Mutations in a minibinder against an archaeal diadenosine tetraphosphate hydrolase

A loop glutamate stands out at this site on the archaeal diadenosine tetraphosphate hydrolase, offering a binder both a negative charge and backbone hydrogen bonds. The site also includes a cluster of nonpolar side chains and two arginines.

Target sequence: MDNCLFCGIVEERIPAYKIYEDNKHIAILDIYPAVRGQSLVLPKKHHGSYVFEMKEDDYVALMVASRNVAKLTDDKLRSLRTCMVMEGMEVNHAHIKLYPIYEVLTNIASGTIDLNKYPGHINTKHGERMSESELEKVLVKFK

Starting binder, 65 residues: SMSWAELAEMAISQYRQNGRDDEADALERAVENNGDDDDGGSSAERFYANMSKRDLIDMLQMRMS

A model of the two together, with the target as the first chain:
């Protein structure tokens, strides 16, 4: 789709920091991350942003790719876990937002949360633009 | 690589999709005037006329989330 930002990224017309690719998907780093390593998983084919309206096989494939990226992220960035959010309010191309969580739980097995470190929600508000140098440092972790 | 006009058209489309028609109109007028920054346009139109390709890319990337 000629005027879609994410189609432009898939076609490499718009620069991005790609951390994952399979036959039907890519994952890229968010440039305005709220947390280090925040990423988006998107299908290469254009689908509308309301993921729950996707055909079942496309939806399942996107979810599997998102899980693969989350596991890769936890492994490479040493996060405790990754949270998954679907919003799709700004760019009308299907994408899953992934938020790595680092230091919020005192005991993951017990589910105990350090309330001084966890605000009780995932904040999807844009962070500050991360510098190209810092983005490259994160990208290298995935190579 | 995309030209300034192509990047601007992508941004216009994004604004329209988000119901931000005033911003879309201002950017569209800046495209129509080839970035001329004379005093004949609105302050919003002049803002867009002065954006570089890098500025447009940054603006688009900010909306990725």
């Amino acid at each position: 789709m000629d005027n879609c930002l994410f189609c432009g990224i898939v076609e490499e017309r718009i620069p991005a920091y790609k951390i994952y690719e399979d036959n039907k998907h890519i994952a890229i780093l968010d440039i305005y991350p709220a947390v280090r390593g925040q990423s988006l998983v998107l299908p290469k084919k254009h689908h509308g942003s309301y993921v729950f309206e996707m055909k079942e096989d496309d939806y399942v494939a996107l979810m599997v790719a998102s899980r693969n990226v989350a596991k890769l992220t936890d492994d490479k960035l040493r996060s405790l876990r990754t949270c998954m959010v679907m919003e799709g309010m700004e760019v009308n191309h299907a994408h899953i937002k992934l938020y790595p969580i680092y230091e919020v739980l005192t005991n993951i097995a017990s589910g105990t949360i350090d309330l001084n470190k966890y605000p009780g929600h995932i904040n999807t508000k844009h962070g500050e633009r991360m510098s190209e140098s810092e983005l490259e440092k994160v990208l290298v972790k995935f190579k | 690589s995309m030209s300034w006009a192509e990047l601007a058209e992508m941004a216009i489309s994004q604004y329209r999709q988000n119901g931000r028609d005033d911003e879309a109109d201002a950017l569209e007028r800046a495209v129509e005037n080839n970035g001329d920054d004379d005093d004949g346009g609105s302050s919003a139109e002049r803002f867009y006329a002065n954006m570089s390709k890098r500025d447009l890319i940054d603006m688009l990337q900010m909306r990725m989330s």

Every structure and every effect on binding described here came from computation rather than experiment. The starting binder met the target through its N-terminal loop, helix 1, helix 4 and C-terminal residue. Each mutant was compared with its parent sequence, the best design up to that point.

1. R63F was predicted to improve binding greatly. In binder helix 4, Arg63 had formed a salt bridge with target Glu90, whereas phenylalanine only grazed target Leu5, Glu90 and Val91. Binder Gln61 also gained a hydrogen bond to target Arg129. A nonpolar ring may suit the neighboring leucine and valine better than a charge, though such light contacts hardly explain the size of the gain. This mutant became the parent sequence.

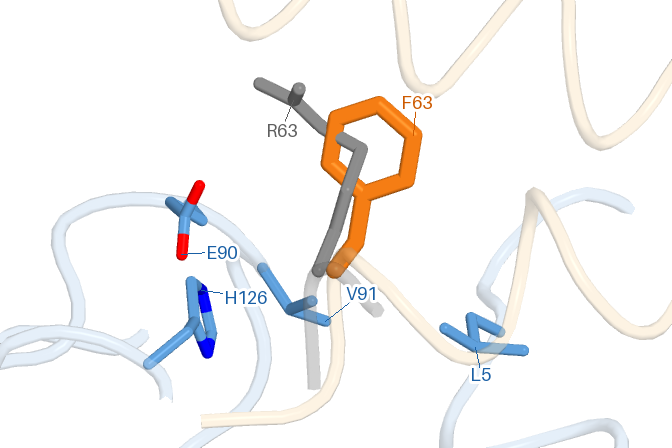
R63F beside target Leu5, Glu90 and Val91, with the old side chain gray, the new one orange and target residues blue. Here and below, any dashes link polar atoms that lie close in one sampled model; the description keeps to bonds found in a majority of the models.

2. M2Y was expected to give a weaker binder. Met2, in the binder's N-terminal loop, had rested against target Arg13 and Ile14. Tyrosine kept both and also reached target Gly8, so the contacts did not account for the decline.

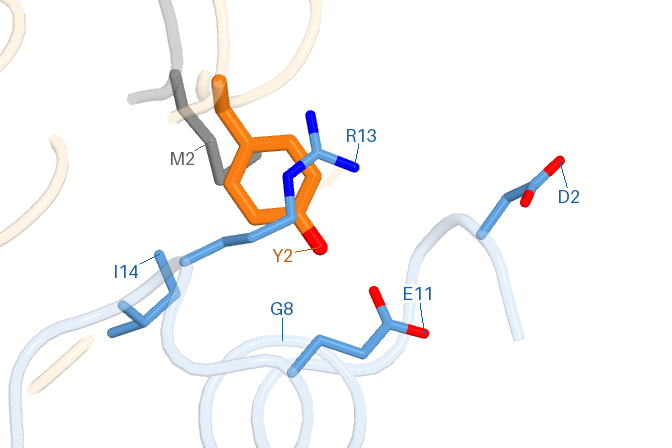
M2Y with target Gly8, Arg13 and Ile14.

3. For M10Q, the predicted effect was strongly negative. Met10 in binder helix 1 had lain across target Asn3, Cys4, Leu5 and Ile14, and the mutant could not be placed reliably on the target. Glutamine is similar in length, so the likely problem was a polar amide facing a largely nonpolar patch.

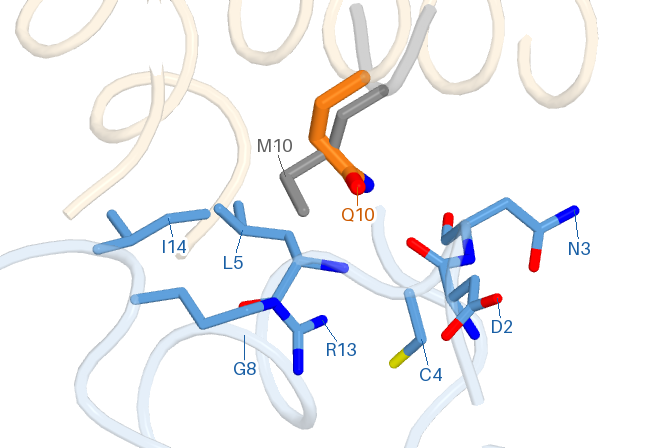
M10Q with target Asn3, Cys4, Leu5 and Ile14.

4. Together, M2F, E9A and Q61M were computed to be highly unfavorable. Binder Phe2 added target Gly8 to the methionine's contacts, and Ala9 in helix 1 brushed target Asn3 as glutamate had. In helix 4, Met61 lay against target Leu5, Ile9, Ile31 and Tyr32 but lacked the glutamine's hydrogen bonds to Arg129 and the Pro15 backbone. Binder Ile57 also lost touch with target Pro15. The missing bonds were a plausible cause, but no single mutation could be blamed.

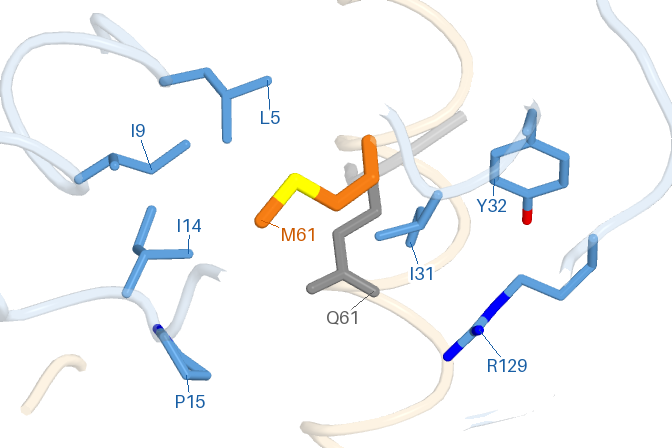
Q61M with target Leu5, Ile9, Pro15, Ile31, Tyr32 and Arg129.

5. L60A was predicted to impair binding severely. Leu60 in binder helix 4 had made only light contact with target Leu5 and Ile14, and alanine retained just the touch on Leu5. Binder Gln14, Gln17 and Gln61 lost their respective hydrogen bonds to the target's Glu90 backbone, Asn92 backbone and Arg129, although some contacts formed elsewhere. The leucine's bulk may have kept both helices properly seated.

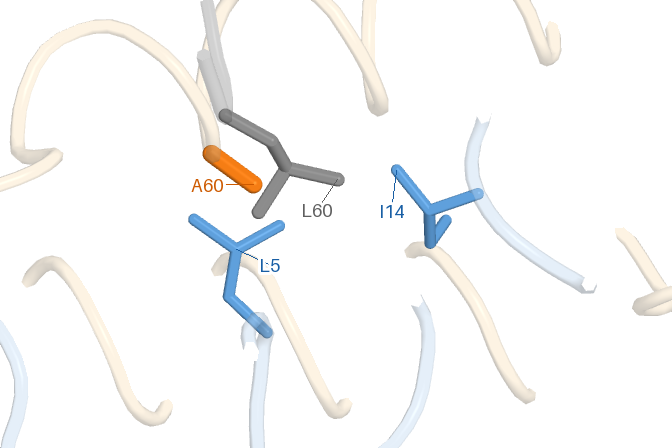
L60A with target Leu5 and Ile14.

6. M2E was predicted to be deleterious. The binder's new glutamate formed a salt bridge with target Arg13 but gave up the methionine's contact with target Ile14. An exposed ion pair competes with water, and this one apparently did not repay the lost nonpolar contact.

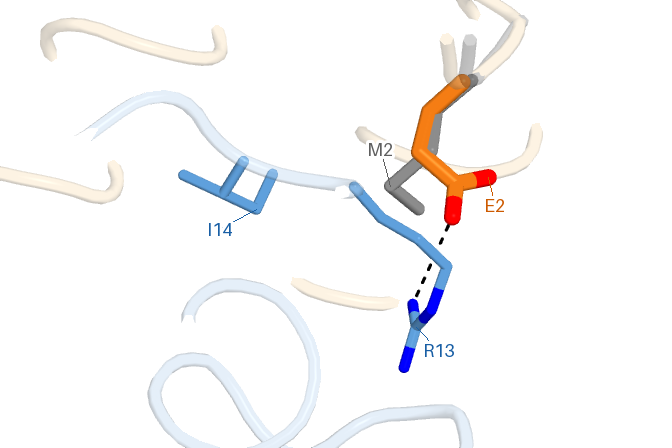
M2E with target Arg13 and Ile14.

7. With F63Y, the predicted effect was negative. Binder Tyr63 leaned on target Glu90 in place of the phenylalanine's light contacts with Leu5, Glu90 and Val91. Binder Met64 lost target Ile28, and Ser65 lost a backbone hydrogen bond to target His95 while gaining contact with His126. The added hydroxyl may have disturbed the fit at the end of helix 4.

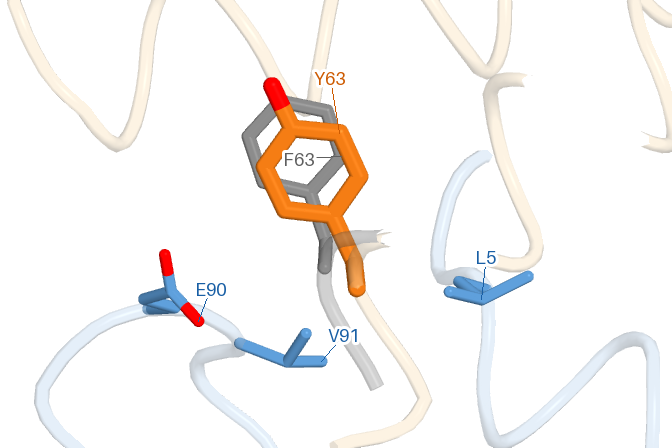
F63Y with target Leu5, Glu90 and Val91.

8. Q61H was expected to make a stronger binder. Histidine preserved the glutamine's hydrogen bond to the target's Pro15 backbone and its contact with Ile31, adding Ala16 while giving up the bond to Arg129. Binder Asp58 gained a backbone hydrogen bond to target Tyr32 and packing against Arg129, although binder residues 2, 10 and 17 lost contacts. Histidine probably suited this spot by combining a hydrogen-bond donor with a flat, rigid ring. The parent sequence now carried R63F and Q61H.

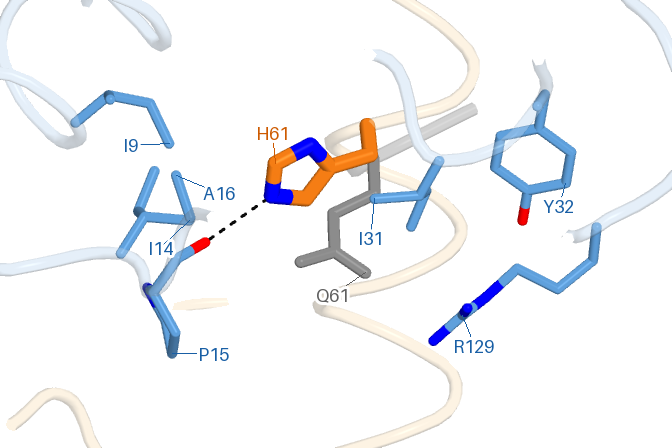
Q61H with target Pro15, Ala16, Ile31 and Arg129.

9. S1M was predicted to be neutral and was not kept. The binder's terminal serine had only skimmed target Arg13, and methionine found no consistent partner, suggesting that this position contributed little.

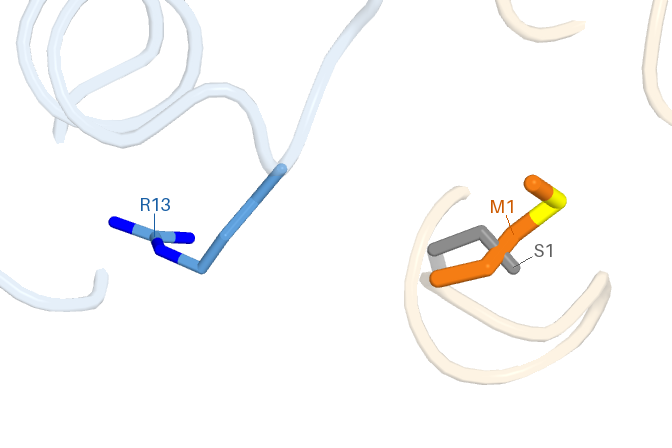
S1M with target Arg13.

10. H61F was computed to be unfavorable. Binder Phe61 touched a broad patch made of target Leu5, Ile9, Ile14, Ile31 and Tyr32, but it could not donate the histidine's hydrogen bond to the Pro15 backbone. Binder Leu60 and Phe63 also lost contact with target Ile14 and Leu5, respectively. As with methionine in mutant 4, wider nonpolar contact seemed a poor substitute for that bond.

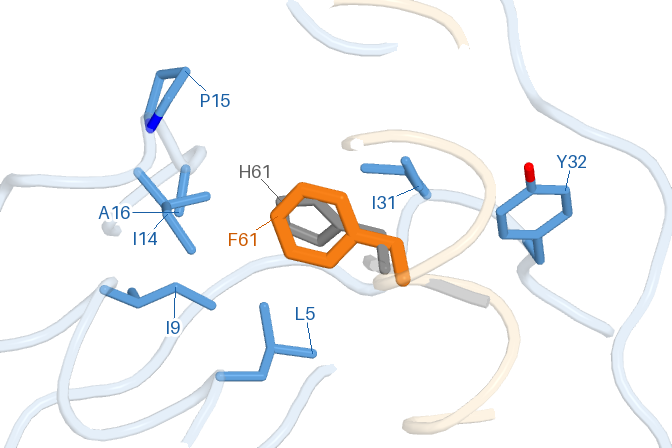
H61F with target Leu5, Ile9, Ile14, Pro15, Ile31 and Tyr32.

11. R54S left predicted binding about the same, and the arginine stayed. Arg54 in binder helix 4 had formed a salt bridge with target Glu132, while serine made no lasting contact. The bridge seemed dispensable, perhaps because it was offset by repulsion from target Arg129, which lay close by in the starting model.

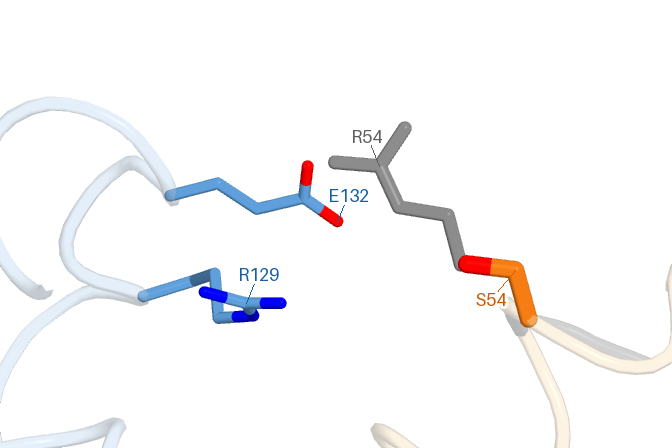
R54S with target Arg129 and Glu132.

12. N18D was predicted to impair binding. Asn18 in binder helix 1 had hydrogen-bonded to the backbone of target Glu90. Aspartate, which lacks the amide donor, lost that bond and put a negative charge beside the glutamate, and both changes probably hurt. Binder Leu60 also slipped off target Leu5.

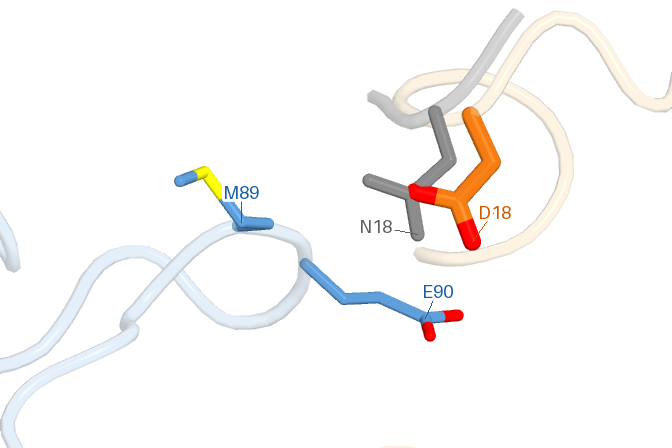
N18D with target Met89 and Glu90.

13. F63Y, now made in the His61 parent sequence, was predicted to be strongly deleterious. Binder Phe63 had by then settled against target Leu5 and Glu90, but tyrosine only brushed these and Val91. Binder Leu60 lost target Ile14 as well. Similar results in two backgrounds suggested that the hydroxyl was poorly accommodated.

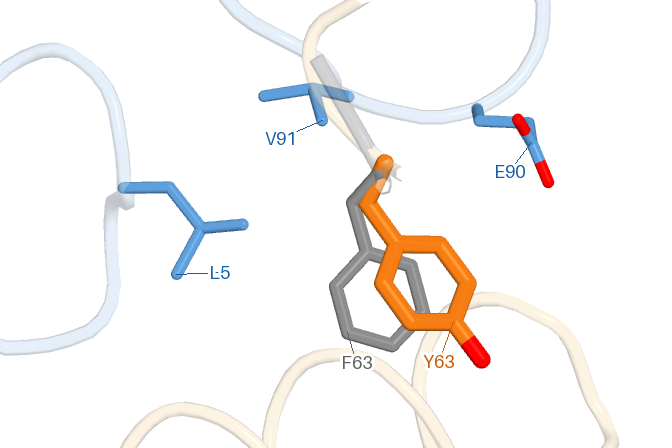
F63Y in the His61 background, with target Leu5, Glu90 and Val91.

14. S65N was expected to yield a weaker binder. The binder's C-terminal serine had hydrogen-bonded to target Asp30 and touched His126. Asparagine instead made backbone hydrogen bonds with target Met89, Glu90 and Val91 and a hydrogen bond to Lys97, while binder Met64 lost target Leu5. The new bonds apparently did not compensate for leaving the site occupied by the smaller serine.

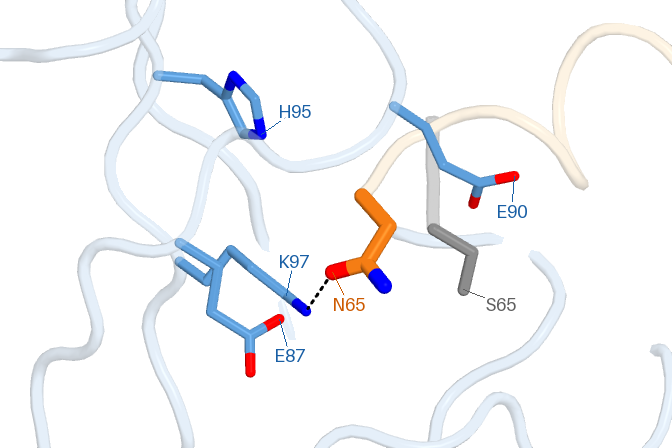
S65N with target Glu87, Glu90, His95 and Lys97, the old binder laid onto the new pose.

15. For M2Y, M10V and M64A combined, the predicted effect was positive. Binder Tyr2 kept target Arg13, gained a backbone-to-backbone hydrogen bond with it and reached Ile14. Binder Val10 touched target Asn3 and Leu5 instead of Leu5 and Ile14. In helix 4, Ala64 retained only Phe6 from the methionine's contacts with target Leu5, Phe6 and Ile9. Binder Ser65 gained a hydrogen bond to the target's Tyr32 backbone, while Gln14, Leu60 and Phe63 lost some packing. Smaller side chains may have let the binder settle differently, but the credit could not be divided, and M2Y alone had been unfavorable in an earlier parent. All three mutations entered the parent sequence.

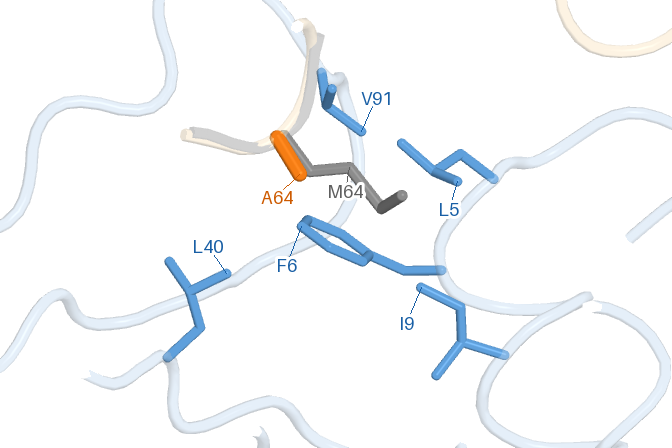
M64A with target Leu5, Phe6, Ile9, Leu40 and Val91.

16. E9H was computed to make little difference and was not adopted. Both side chains at this position in binder helix 1 only grazed target Asn3, consistent with a place at the rim of the interface.

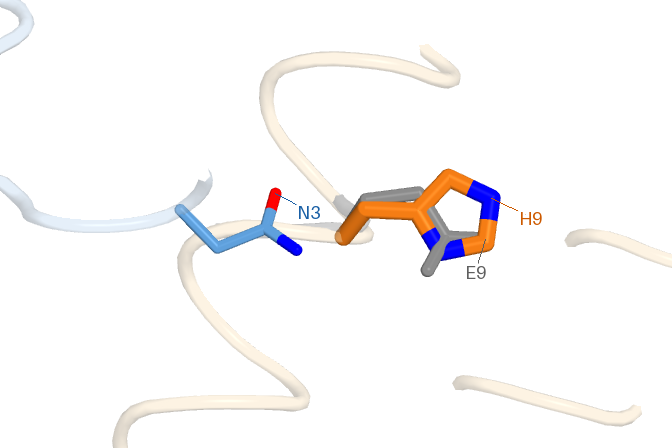
E9H with target Asn3.

17. D58N, H61R and A64K together were expected to give a much weaker binder. In binder helix 4, Asp58 had formed a salt bridge with target Arg129, His61 had bonded to the target's Pro15 backbone, and Ala64 had touched target Phe6. No dependable bound structure emerged for the mutant. Removing a negative charge and adding two positive ones near an arginine and a nonpolar patch could explain this, though the individual effects were not separated.

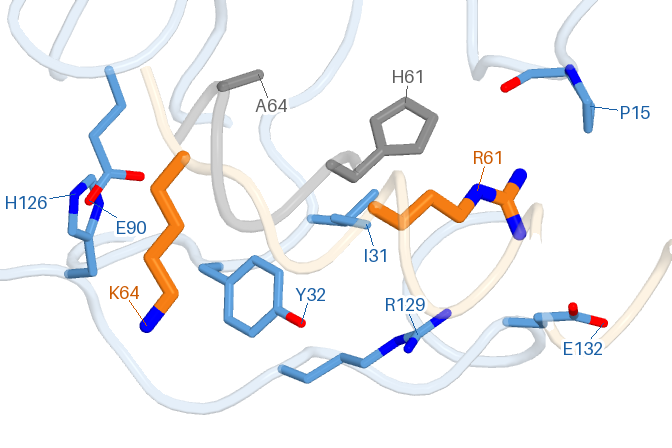
H61R and A64K with target Pro15, Ile31, Tyr32, Glu90 and Arg129.

The best design was mutant 15, carrying M2Y, M10V, Q61H, R63F and M64A. It was predicted to bind far better than the starting sequence, and its interface was modelled with confidence.

Final binder: SYSWAELAEVAISQYRQNGRDDEADALERAVENNGDDDDGGSSAERFYANMSKRDLIDMLHMFAS

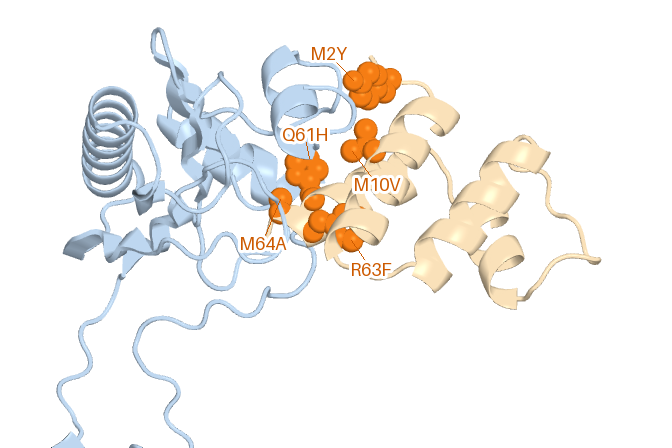
The whole final complex, with the target pale blue, the binder pale orange and side chains that differ from the start as orange spheres.

Overall, the predictions favored nonpolar side chains around target Leu5: methionine or valine at binder position 10, leucine at 60 and phenylalanine at 63. They also favored hydrogen bonds at specific places, from binder His61 to the target's Pro15 backbone, Asn18 to the Glu90 backbone and Ser65 to Asp30. Binder Gln14 at the target's Glu90 backbone and Asp58 at Arg129 persisted in the best design but were never mutated alone. Tyr2, Val10 and Ala64 were supported only as a set, while binder positions 1, 9 and 54 tolerated the substitutions tried.

The predictions argued against glutamine at binder position 10, glutamate at 2, aspartate at 18, alanine at 60, a purely nonpolar residue at 61, arginine or tyrosine at 63, asparagine at 65, and the combined shift toward positive charge at 58, 61 and 64. Salt bridges to target Arg13, Glu90 and Glu132 brought no evident advantage over the alternatives tried.